# Designing an antibody Fv against a YdgH/BhsA/McbA-like protein

The target is a YdgH/BhsA/McbA-like domain-containing protein from Enterobacteriaceae.

Target sequence: MKSIKLLLAAMLVFTSIGQAFAIEEVQSSEGRVAIGSVSASGALTLDDLTAELGHKAQAAGASSFRVVSAGGRNTLNGVAELYK

Starting Fv, numbered sequentially along each chain: VH: QVQLTESGPGLVAPSQSLSITCTVSGFSDNNYADHWVRQPPGKGLEWLVVIYADGRSAYNSALKSRLSISKDNSKSQVFLKMNSLQTDDTAMYYCARDTSLEYWGQGTTLTVSS VL: DIELTQSPATLSVTPGDSVSLSCRASQSVSFVLHWYQQKSHESPRLLIKYATQSLSGIPSRFSGSGSGTDFTLSINSVETEDFGMYFCQQNHKFPYTFGGGTKLEIK

Predicted starting complex, target first:
């Protein structure tokens, strides 16, 4: 199933040239083909961690990503699974 | 055994400043995020501020103009200052450690009263 | 600020009952939601981190579920030592915020 975030993002993209495209963050692996993972460290919040993981996922050529772990004792570190 | 212990003045007058100290022991190092959280009597918890091992910090924006945090990793101490105290600053003040606030001190009571 | 709404405000139960405590976020916090117990005159105690993760030393009757905006703390077969306050807390965005709490009390 497509996420609500994907549907909203798709509707907004129709009208802009030069607007930065954000890779889709998804909450489930169901129906998706995993193509690898990326990691990030040193984030202050989950929002910052997710943004960094999304950037790395986009650079790796993924269509979407899912944050599969987060943790740390000082700053946040985490891993995202990438999908075709 | 890990332990966090808060110490502070107990009773202060309105408009004065608070200084409280969190002393940490039992951890192998101080590479941890440290937080201050307060709880007014009979009420819920309010997050105030975090400081990271490298000294960067983030404040609750509602209180940012009155708060200052610092830490001295060589002494395993975390410091909170709060200016312009009001009676509604009366609360238990806790320090907590880890990104998930896993470790808590016992708290120190601050009463702001004339 | 992300508001966390806990319900019910008070839950009166008999030891041995199983209960569920709700925490609803005003916007998604993904899975970065933590649950704390606070007994009278004590500091908060972390029960569940990152929505579902158990901690060493926490009884297995405590479990967490949910993601996004709707989260649940479950206590299977409540014991007399479980009575007290329960808070949820999010670390998704600053300022970090706590829910208003659910009081678990003896019926």
């Amino acid at each position: 199933m497509k996420s609500i975030k994907l549907l909203l993002a798709a509707m907004l993209v129709f009208t802009s040239i030069g607007q930065a495209f954000a890779i889709e963050e998804v909450q489930s692996s169901e129906g998706r083909v995993a193509i690898g993972s990326v990691s990030a460290s040193g984030a202050l919040t989950l929002d910052d961690l997710t943004a960094e993981l999304g950037h790395k996922a986009q650079a790796a050529g993924a269509s979407s990503f899912r944050v599969v772990s987060a943790g740390g004792r000082n700053t946040l570190n985490g891993v995202a699974e990438l999908y075709k | 055994q890990v332990q966090l212990t808060e110490s502070g003045p107990g009773l202060v007058a309105p408009s004065q400043s608070l200084s409280i100290t969190c002393t940490v022991s039992g951890f192998s190092d101080n590479n941890y995020a440290d937080h201050w959280v307060r709880q007014p009597p009979g009420k819920g918890l309010e997050w105030l501020v975090v400081i990271y091992a490298d000294g960067r910090s983030a404040y609750n924006s509602a209180l940012k103009s009155r708060l200052s945090i610092s830490k001295d990793n060589s002494k395993s101490q975390v410091f909170l200052k709060m200016n312009s105290l009001q009676t509604d600053d009366t609360a238990m003040y806790y320090c907590a450690r880890d990104t998930s606030l896993e470790y808590w001190g016992q708290g120190t009571t601050l009463t702001v009263s004339s | 600020d992300i508001e966390l709404t806990q319900s019910p405000a008070t839950l009166s139960v008999t030891p041995g009952d199983s209960v569920s405590l709700s925490c609803r976020a005003s916007q998604s916090v993904s899975f970065v939601l933590h649950w704390y117990q606070q007994k009278s005159h004590e500091s908060p105690r972390l029960l569940i981190k990152y929505a579902t993760q158990s901690l060493s030393g926490i009884p297995s009757r405590f479990s967490g579920s949910g993601s996004g905006t709707d989260f649940t703390l479950s206590i299977n077969s409540v014991e007399t030592e479980d009575f007290g306050m329960y808070f949820c807390q999010q670390n998704h965005k600053f300022p970090y915020t706590f829910g208003g709490g659910t009081k678990l009390e003896i019926k």

All structures and binding effects here are computed estimates that only experiments could confirm.

## Heavy N31D + heavy G55D

Heavy N31, in CDR-H1, hydrogen-bonds to target N74, while heavy G55, in CDR-H2, makes no lasting contact. The verdict on this candidate is essentially unchanged predicted binding, so the starting design remains the template, the best design so far.

D31 keeps the bond and adds a salt bridge and a backbone hydrogen bond to target R73; D55 stays uninvolved. Heavy A33 loses its backbone bond to target N74, which may offset the gain.

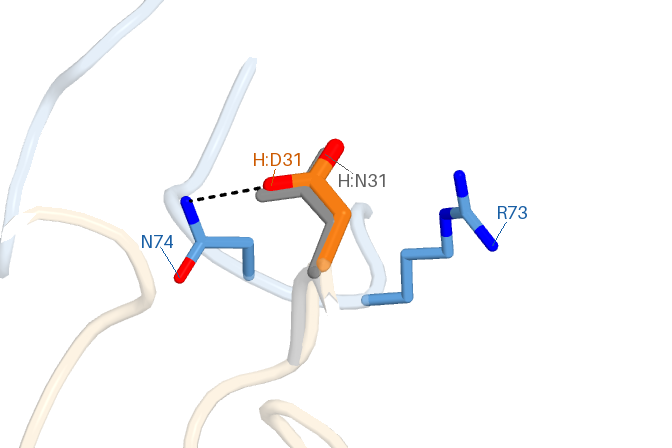
Heavy N31D beside target R73 and N74, with the old side chain gray, the new one orange and target residues blue. The close-ups each come from a single predicted structure, whose polar contacts are dashed; a bond that most other predictions lack is treated as absent in the text.

## Heavy D29W + light F94T

Heavy D29 forms a salt bridge with target R73, and light F94, in CDR-L3, rests against target L44 and T45. This form is predicted to perform far worse than the template and is dropped.

No reliable binding arrangement emerges. Tryptophan removes a complementary charge and threonine offers less nonpolar surface, so either swap could be responsible.

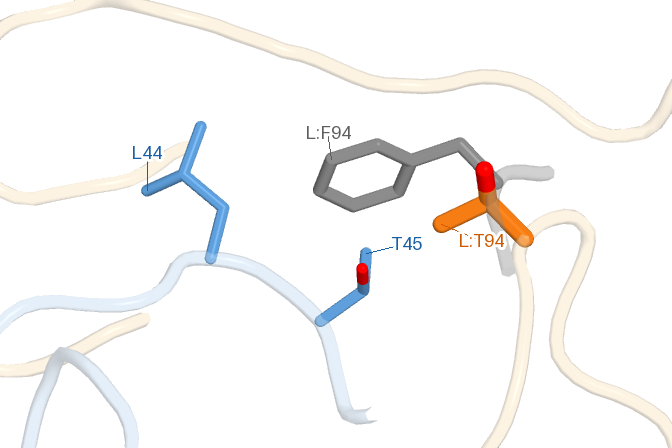
Light F94T with target L44 and T45.

## Light S30N + light K93Y

Light S30, in CDR-L1, grazes target Q27 and L46, and light K93 lies against target D47. The pair probably brings a large loss in predicted affinity and is set aside.

The Fv's placement becomes uncertain. Removing a positive charge beside acidic D47 is a plausible cause, though the swaps are not tested separately.

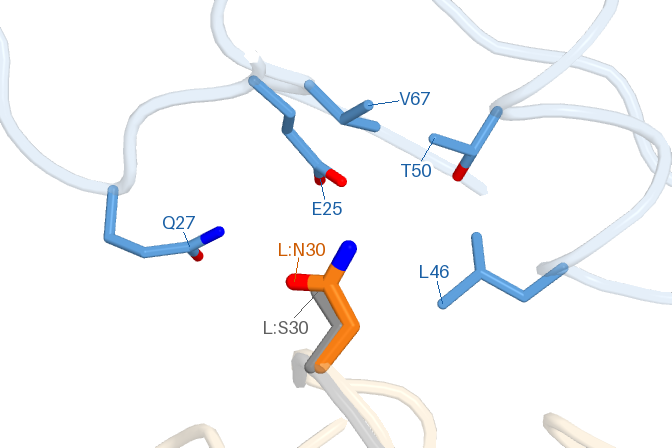
Light S30N, overlaid on the template's pose, with target E25, Q27, L46, T50 and V67.

## Heavy N31P + light N91Y

Heavy N31 hydrogen-bonds to target N74, and light N91 only brushes target T45 and L46. The combination is likely a major setback for modelled binding, and the template stands.

The model finds no convincing complex. Proline lacks the side-chain amide and constrains the loop, while tyrosine may be too bulky for its place in CDR-L3.

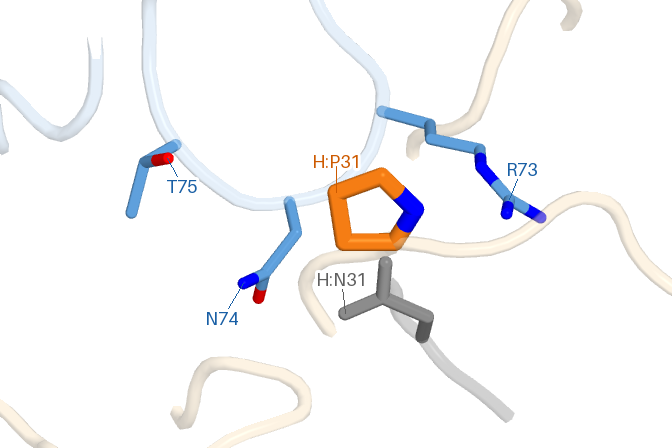
Heavy N31P, overlaid on the template's pose, with target R73, N74 and T75.

## Heavy A33Y + light Y96T

Heavy A33 sits against target N74, and its backbone hydrogen-bonds to target R73 and N74. Light Y96 bonds to the backbone of target L44. This variant sharply reduces predicted binding and is discarded.

Its position on the target is unresolved. A ring replacing the alanine methyl could prevent the backbones from approaching, and losing the Y96 bond may contribute.

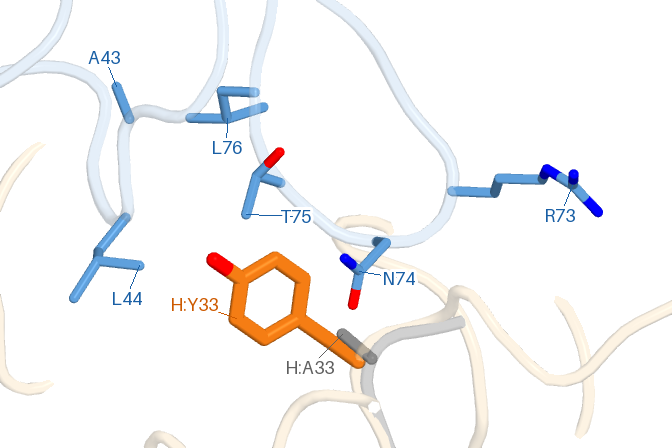
Heavy A33Y, overlaid on the template's pose, with target A43, L44 and R73 through L76.

## Heavy T99I + light F94R

Heavy T99, in CDR-H3, lies along target G72 through L76 and hydrogen-bonds to the G72 backbone. Light F94 covers target L44 and T45. Following these swaps, the modelled complex is about equally stable, and the template is retained.

I99, branched like threonine, covers the same stretch and trades the G72 bond for a backbone pairing with target R73. R94 touches only T45, but heavy R56 now meets L44, perhaps compensating.

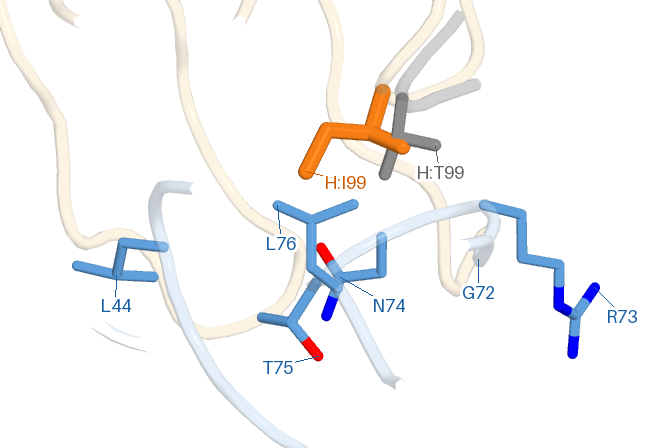
Heavy T99I with target L44 and G72 through L76.

## Heavy D29P + light F31Y

Heavy D29 pairs with the charge of target R73, and light F31 lies against target V67, S69 and A70. The verdict is reduced predicted binding, so neither swap is kept.

No dependable pose is found. Proline removes the charge and stiffens CDR-H1, while tyrosine brings a hydroxyl to a largely nonpolar patch; either might be unfavorable.

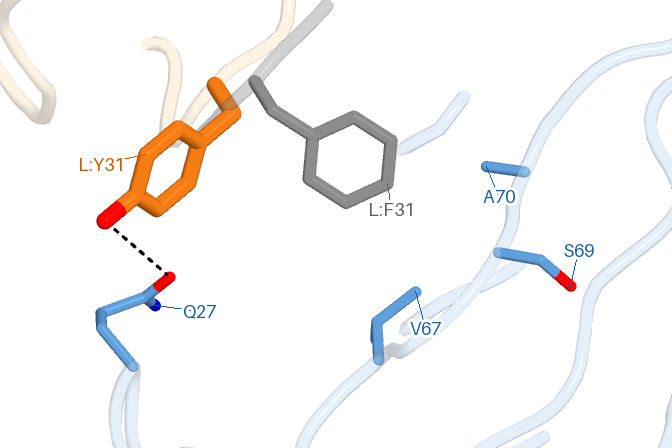
Light F31Y with target Q27, V67, S69 and A70.

## Light V32A + light L55M

Light V32, in CDR-L1, contacts target L46, whereas light L55, in CDR-L2, has no persistent contact. This form is predicted to perform far better and becomes the template.

A32 still meets L46, M55 remains off the interface, and light H92 gains a backbone hydrogen bond to target T45. The smaller alanine may let the light chain settle closer, although an indirect contribution from methionine cannot be excluded.

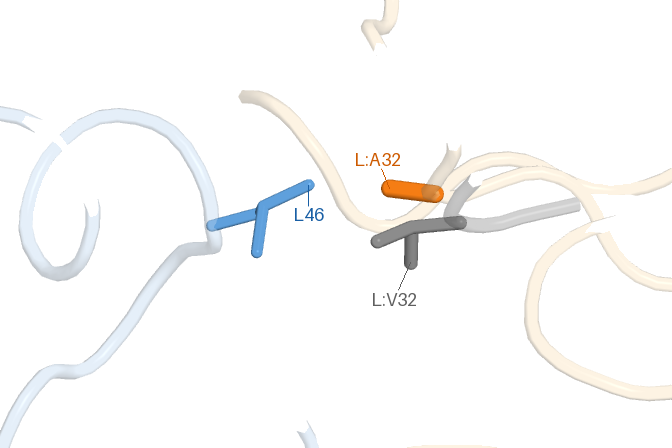
Light V32A with target L46.

## Heavy A33P + light S30F + light F31K

Heavy A33 pairs backbones with target R73 and touches target N74. Light S30 skims target E25 and L46, and light F31 now covers target L46, V67 and A70. The trio probably means a large loss in computed affinity and is not adopted.

The model cannot place the Fv with confidence. Proline has no backbone NH to donate, phenylalanine adds bulk at the rim, and lysine puts charge against nonpolar residues. Any of these could matter.

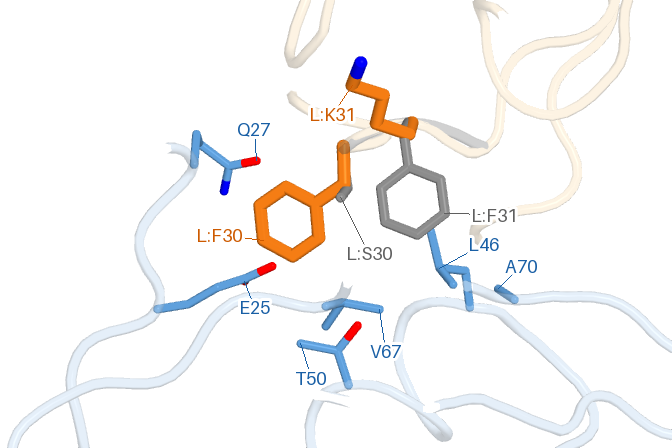
Light S30F and F31K, overlaid on the template's pose, with target E25, Q27, L46, T50, V67 and A70.

## Heavy A53S + light N91Q

The backbone of heavy A53, in CDR-H2, hydrogen-bonds to target N74, and light N91 now pairs backbones with target L46. The pair is likely an improvement in predicted binding, and both swaps enter the template.

Both bonds persist, S53 adds a side-chain hydrogen bond to N74, and heavy T99 gains contact with target R73. A small hydroxyl suits the N74 amide and could explain the gain, though Q91 may share the credit.

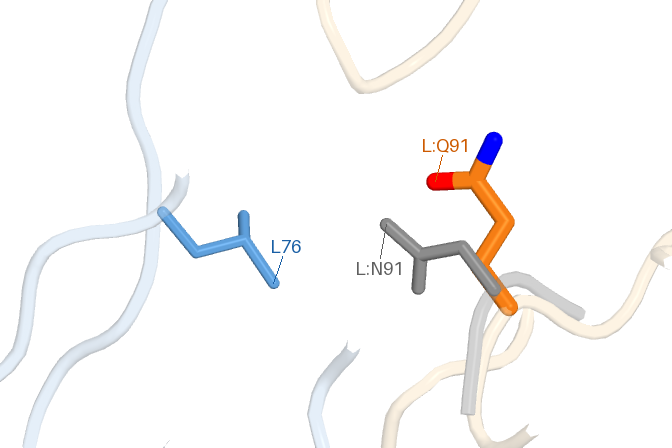
Light N91Q with target L76.

## Heavy A33G + heavy S53G + light H92T

Heavy A33 and S53 both engage target N74, with A33 also bonding to target R73. Light H92 touches target D47 and makes backbone bonds to it and to target T45. This variant lowers predicted binding and is left behind.

G33 keeps only the R73 bond, G53 only its backbone bond to N74, and T92 only the backbone pairing with D47. Heavy N31 gains packing against N74 and light K93 a salt bridge with D47, apparently too little to repay the trimmed side chains.

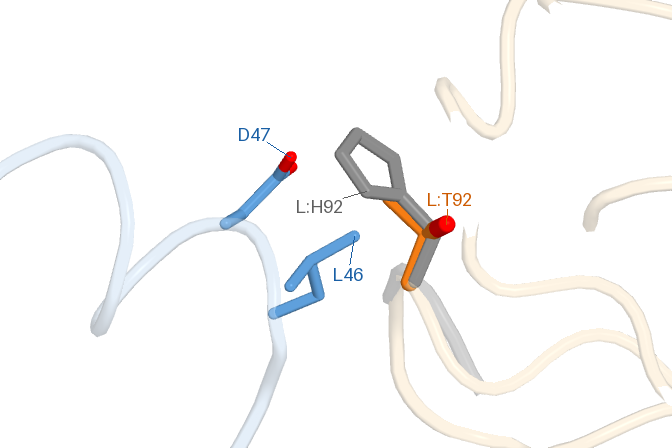
Light H92T with target L46 and D47.

## Heavy A33D + light Y50T

Heavy A33 nestles against target R73 and N74, and light Y50, in CDR-L2, lies over target A70 and G71. Following these swaps, the complex is predicted to be far less stable, so the template holds.

No clear binding mode remains. Despite the nearby arginine, aspartate may fit poorly where the backbones meet, and threonine probably cannot cover the surface that tyrosine does.

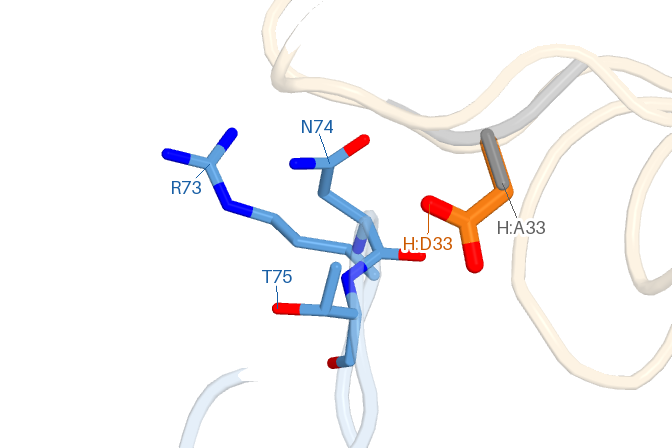
Heavy A33D, overlaid on the template's pose, with target R73, N74 and T75.

## Heavy Y32W + light S30D

Heavy Y32 leans on target R73, and light S30 lightly touches target E25 and L46. The verdict is about the same predicted binding, and the template is unchanged.

W32 keeps the R73 contact. D30 hydrogen-bonds to target Q27 and meets L46, but brings negative charge near E25. The heavy chain loses the D29 salt bridge, the A33 backbone bond to target N74 and the T99 contact with R73. Gains and losses seem to cancel.

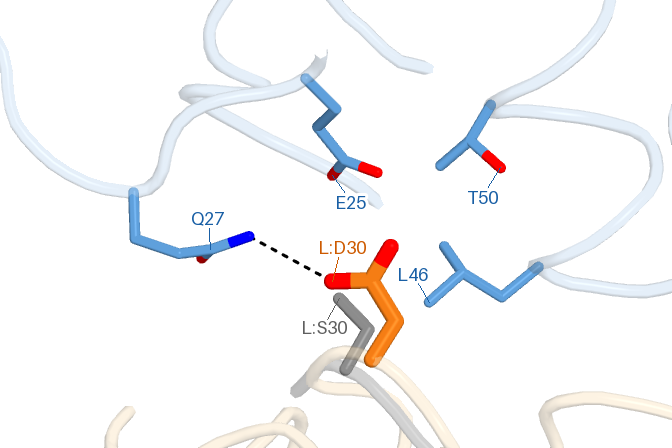
Light S30D with target E25, Q27, L46 and T50.

## Heavy Y52L + light F31A

Heavy Y52 spans target L44, N74 and T75, while light F31 covers target L46, V67 and A70. This form is predicted to perform worse than the template and goes no further.

L52 no longer reaches T75, and A31 retains only a faint contact with L46. The loss plausibly reflects the reduced coverage once both rings are gone.

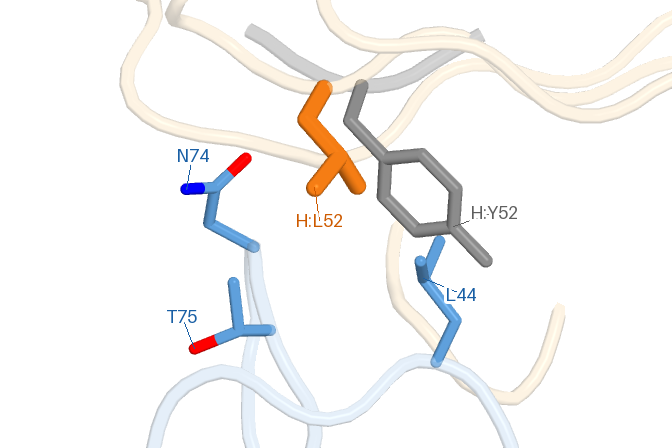
Heavy Y52L with target L44, N74 and T75.

## Heavy T99I + light Y96S

Heavy T99 follows target G72 through L76, bonding to the G72 backbone. Light Y96 bonds to the backbone of target L44 and touches target T45. There is probably no real difference in predicted affinity, and the template stays.

I99 leaves G72 but pairs backbones with target R73. S96 loses contact altogether, and light Y50 leaves target G71. Heavy Y52 gains a bond to the L44 backbone, which may make Y96 dispensable here.

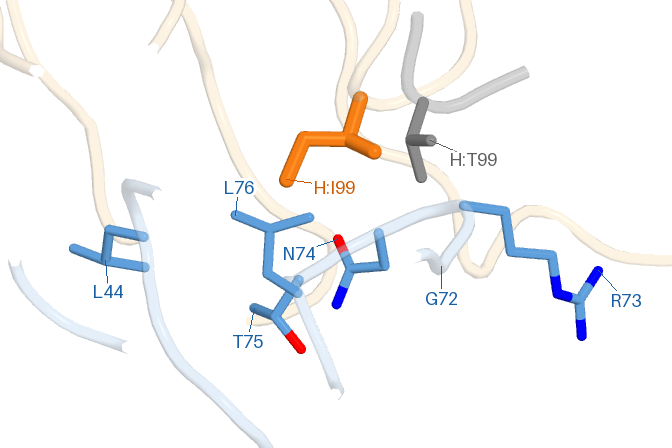
Heavy T99I with target L44 and G72 through L76.

## Heavy N31Y + heavy A33Q + heavy T99E

Heavy N31 bonds to target N74, heavy A33 to target R73 and N74, and heavy T99 to target G72. Together the swaps are likely a severe setback for computed binding and are rejected.

The model yields no trustworthy complex. Each swap lengthens a side chain around the same target loop, so crowding is a reasonable guess.

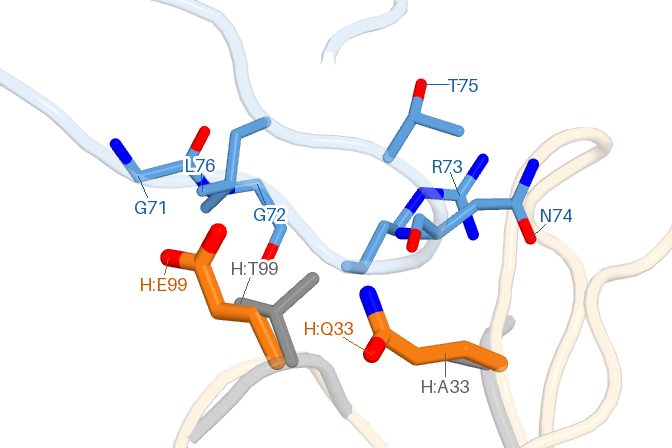
Heavy T99E and A33Q, overlaid on the template's pose, with target G71 through L76.

## Heavy A58G + heavy S100T + light S30T

Heavy A58, in CDR-H2, and heavy S100, in CDR-H3, have no steady contacts, and light S30 grazes target E25 and L46. This variant improves predicted binding and takes over as the template.

G58 and T100 stay off the target, and T30 brushes E25, Q27 and L46. Light H92 now touches target L46 and takes over its backbone pairing from light Q91, while heavy Y52 bonds to the target L44 backbone. Heavy T99 loses target T75, and light Y50 loses target G71. The contacts do not clearly explain the gain; subtle loop shifts may.

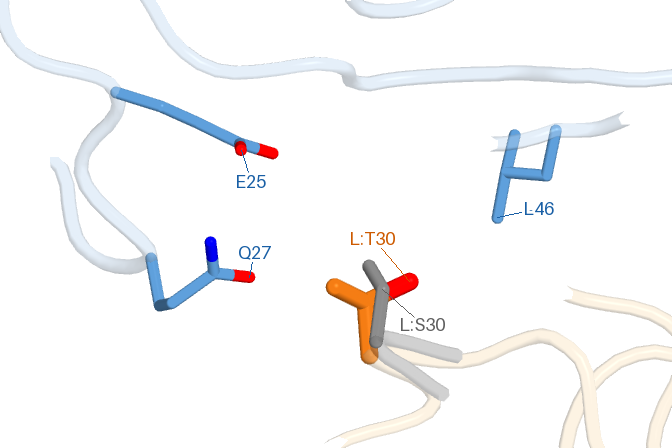
Light S30T with target E25, Q27 and L46.

## Heavy T99W + light A32T + light K93N

Heavy T99 bonds to the backbones of target G72 and R73 and touches target L76. Light A32 meets target L46, and light K93 meets target D47. Following these swaps, the modelled complex is much less stable, and the template is kept.

The Fv has no well-defined placement. Tryptophan may overfill its site, threonine restores branching beside L46, and asparagine removes the charge near D47. Their effects cannot be separated.

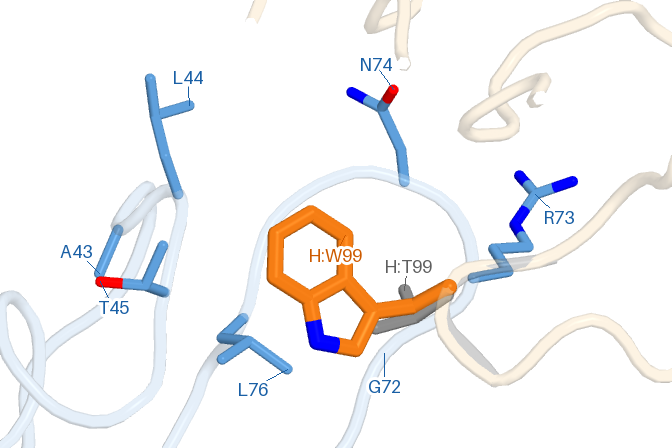
Heavy T99W, overlaid on the template's pose, with target A43, L44, T45, G72, R73, N74 and L76.

## The resulting design

The best design overall carries heavy A53S + A58G + S100T and light S30T + V32A + L55M + N91Q. It is predicted to bind far better than the start, with a confidently modelled interface.

Final sequence: VH: QVQLTESGPGLVAPSQSLSITCTVSGFSDNNYADHWVRQPPGKGLEWLVVIYSDGRSGYNSALKSRLSISKDNSKSQVFLKMNSLQTDDTAMYYCARDTTLEYWGQGTTLTVSS VL: DIELTQSPATLSVTPGDSVSLSCRASQSVTFALHWYQQKSHESPRLLIKYATQSMSGIPSRFSGSGSGTDFTLSINSVETEDFGMYFCQQQHKFPYTFGGGTKLEIK

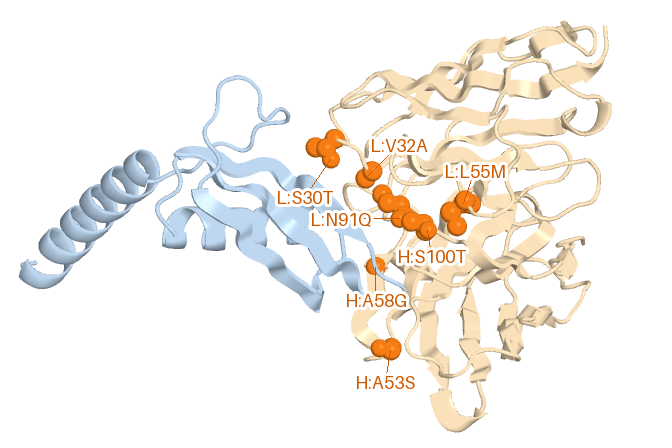
The whole final complex, with the target pale blue, the binder pale orange and side chains that differ from the start as orange spheres.

## What this target wants from a binder

The predictions favor a close fit to two target stretches, G72 through L76 and L44 through D47, with much of the hydrogen bonding involving backbone. Swaps are always tested together, so individual preferences remain inferences.

Around target R73 and N74, they favor alanine at heavy 33, asparagine or aspartate at heavy 31, a small hydroxyl at heavy 53, and compact, branched threonine or isoleucine at heavy 99. An aromatic at heavy 32 and aspartate at heavy 29 complement R73, and heavy Y52 bridges the two stretches.

Around target L46 and D47, they favor alanine at light 32, histidine at light 92 and lysine at light 93. Light F31 and Y50 supply rings for the nonpolar surface around target V67 and A70. Light 94 and 96 appear more negotiable when the heavy chain picks up contact with target L44.

The predictions argue against proline in CDR-H1, anything larger than alanine at heavy 33, long or bulky residues at heavy 99, and stripping the rings from heavy 52 or light 31 and 50. Added charge near R73 brings no clear benefit; modest changes in size that preserve the backbone contacts fare best.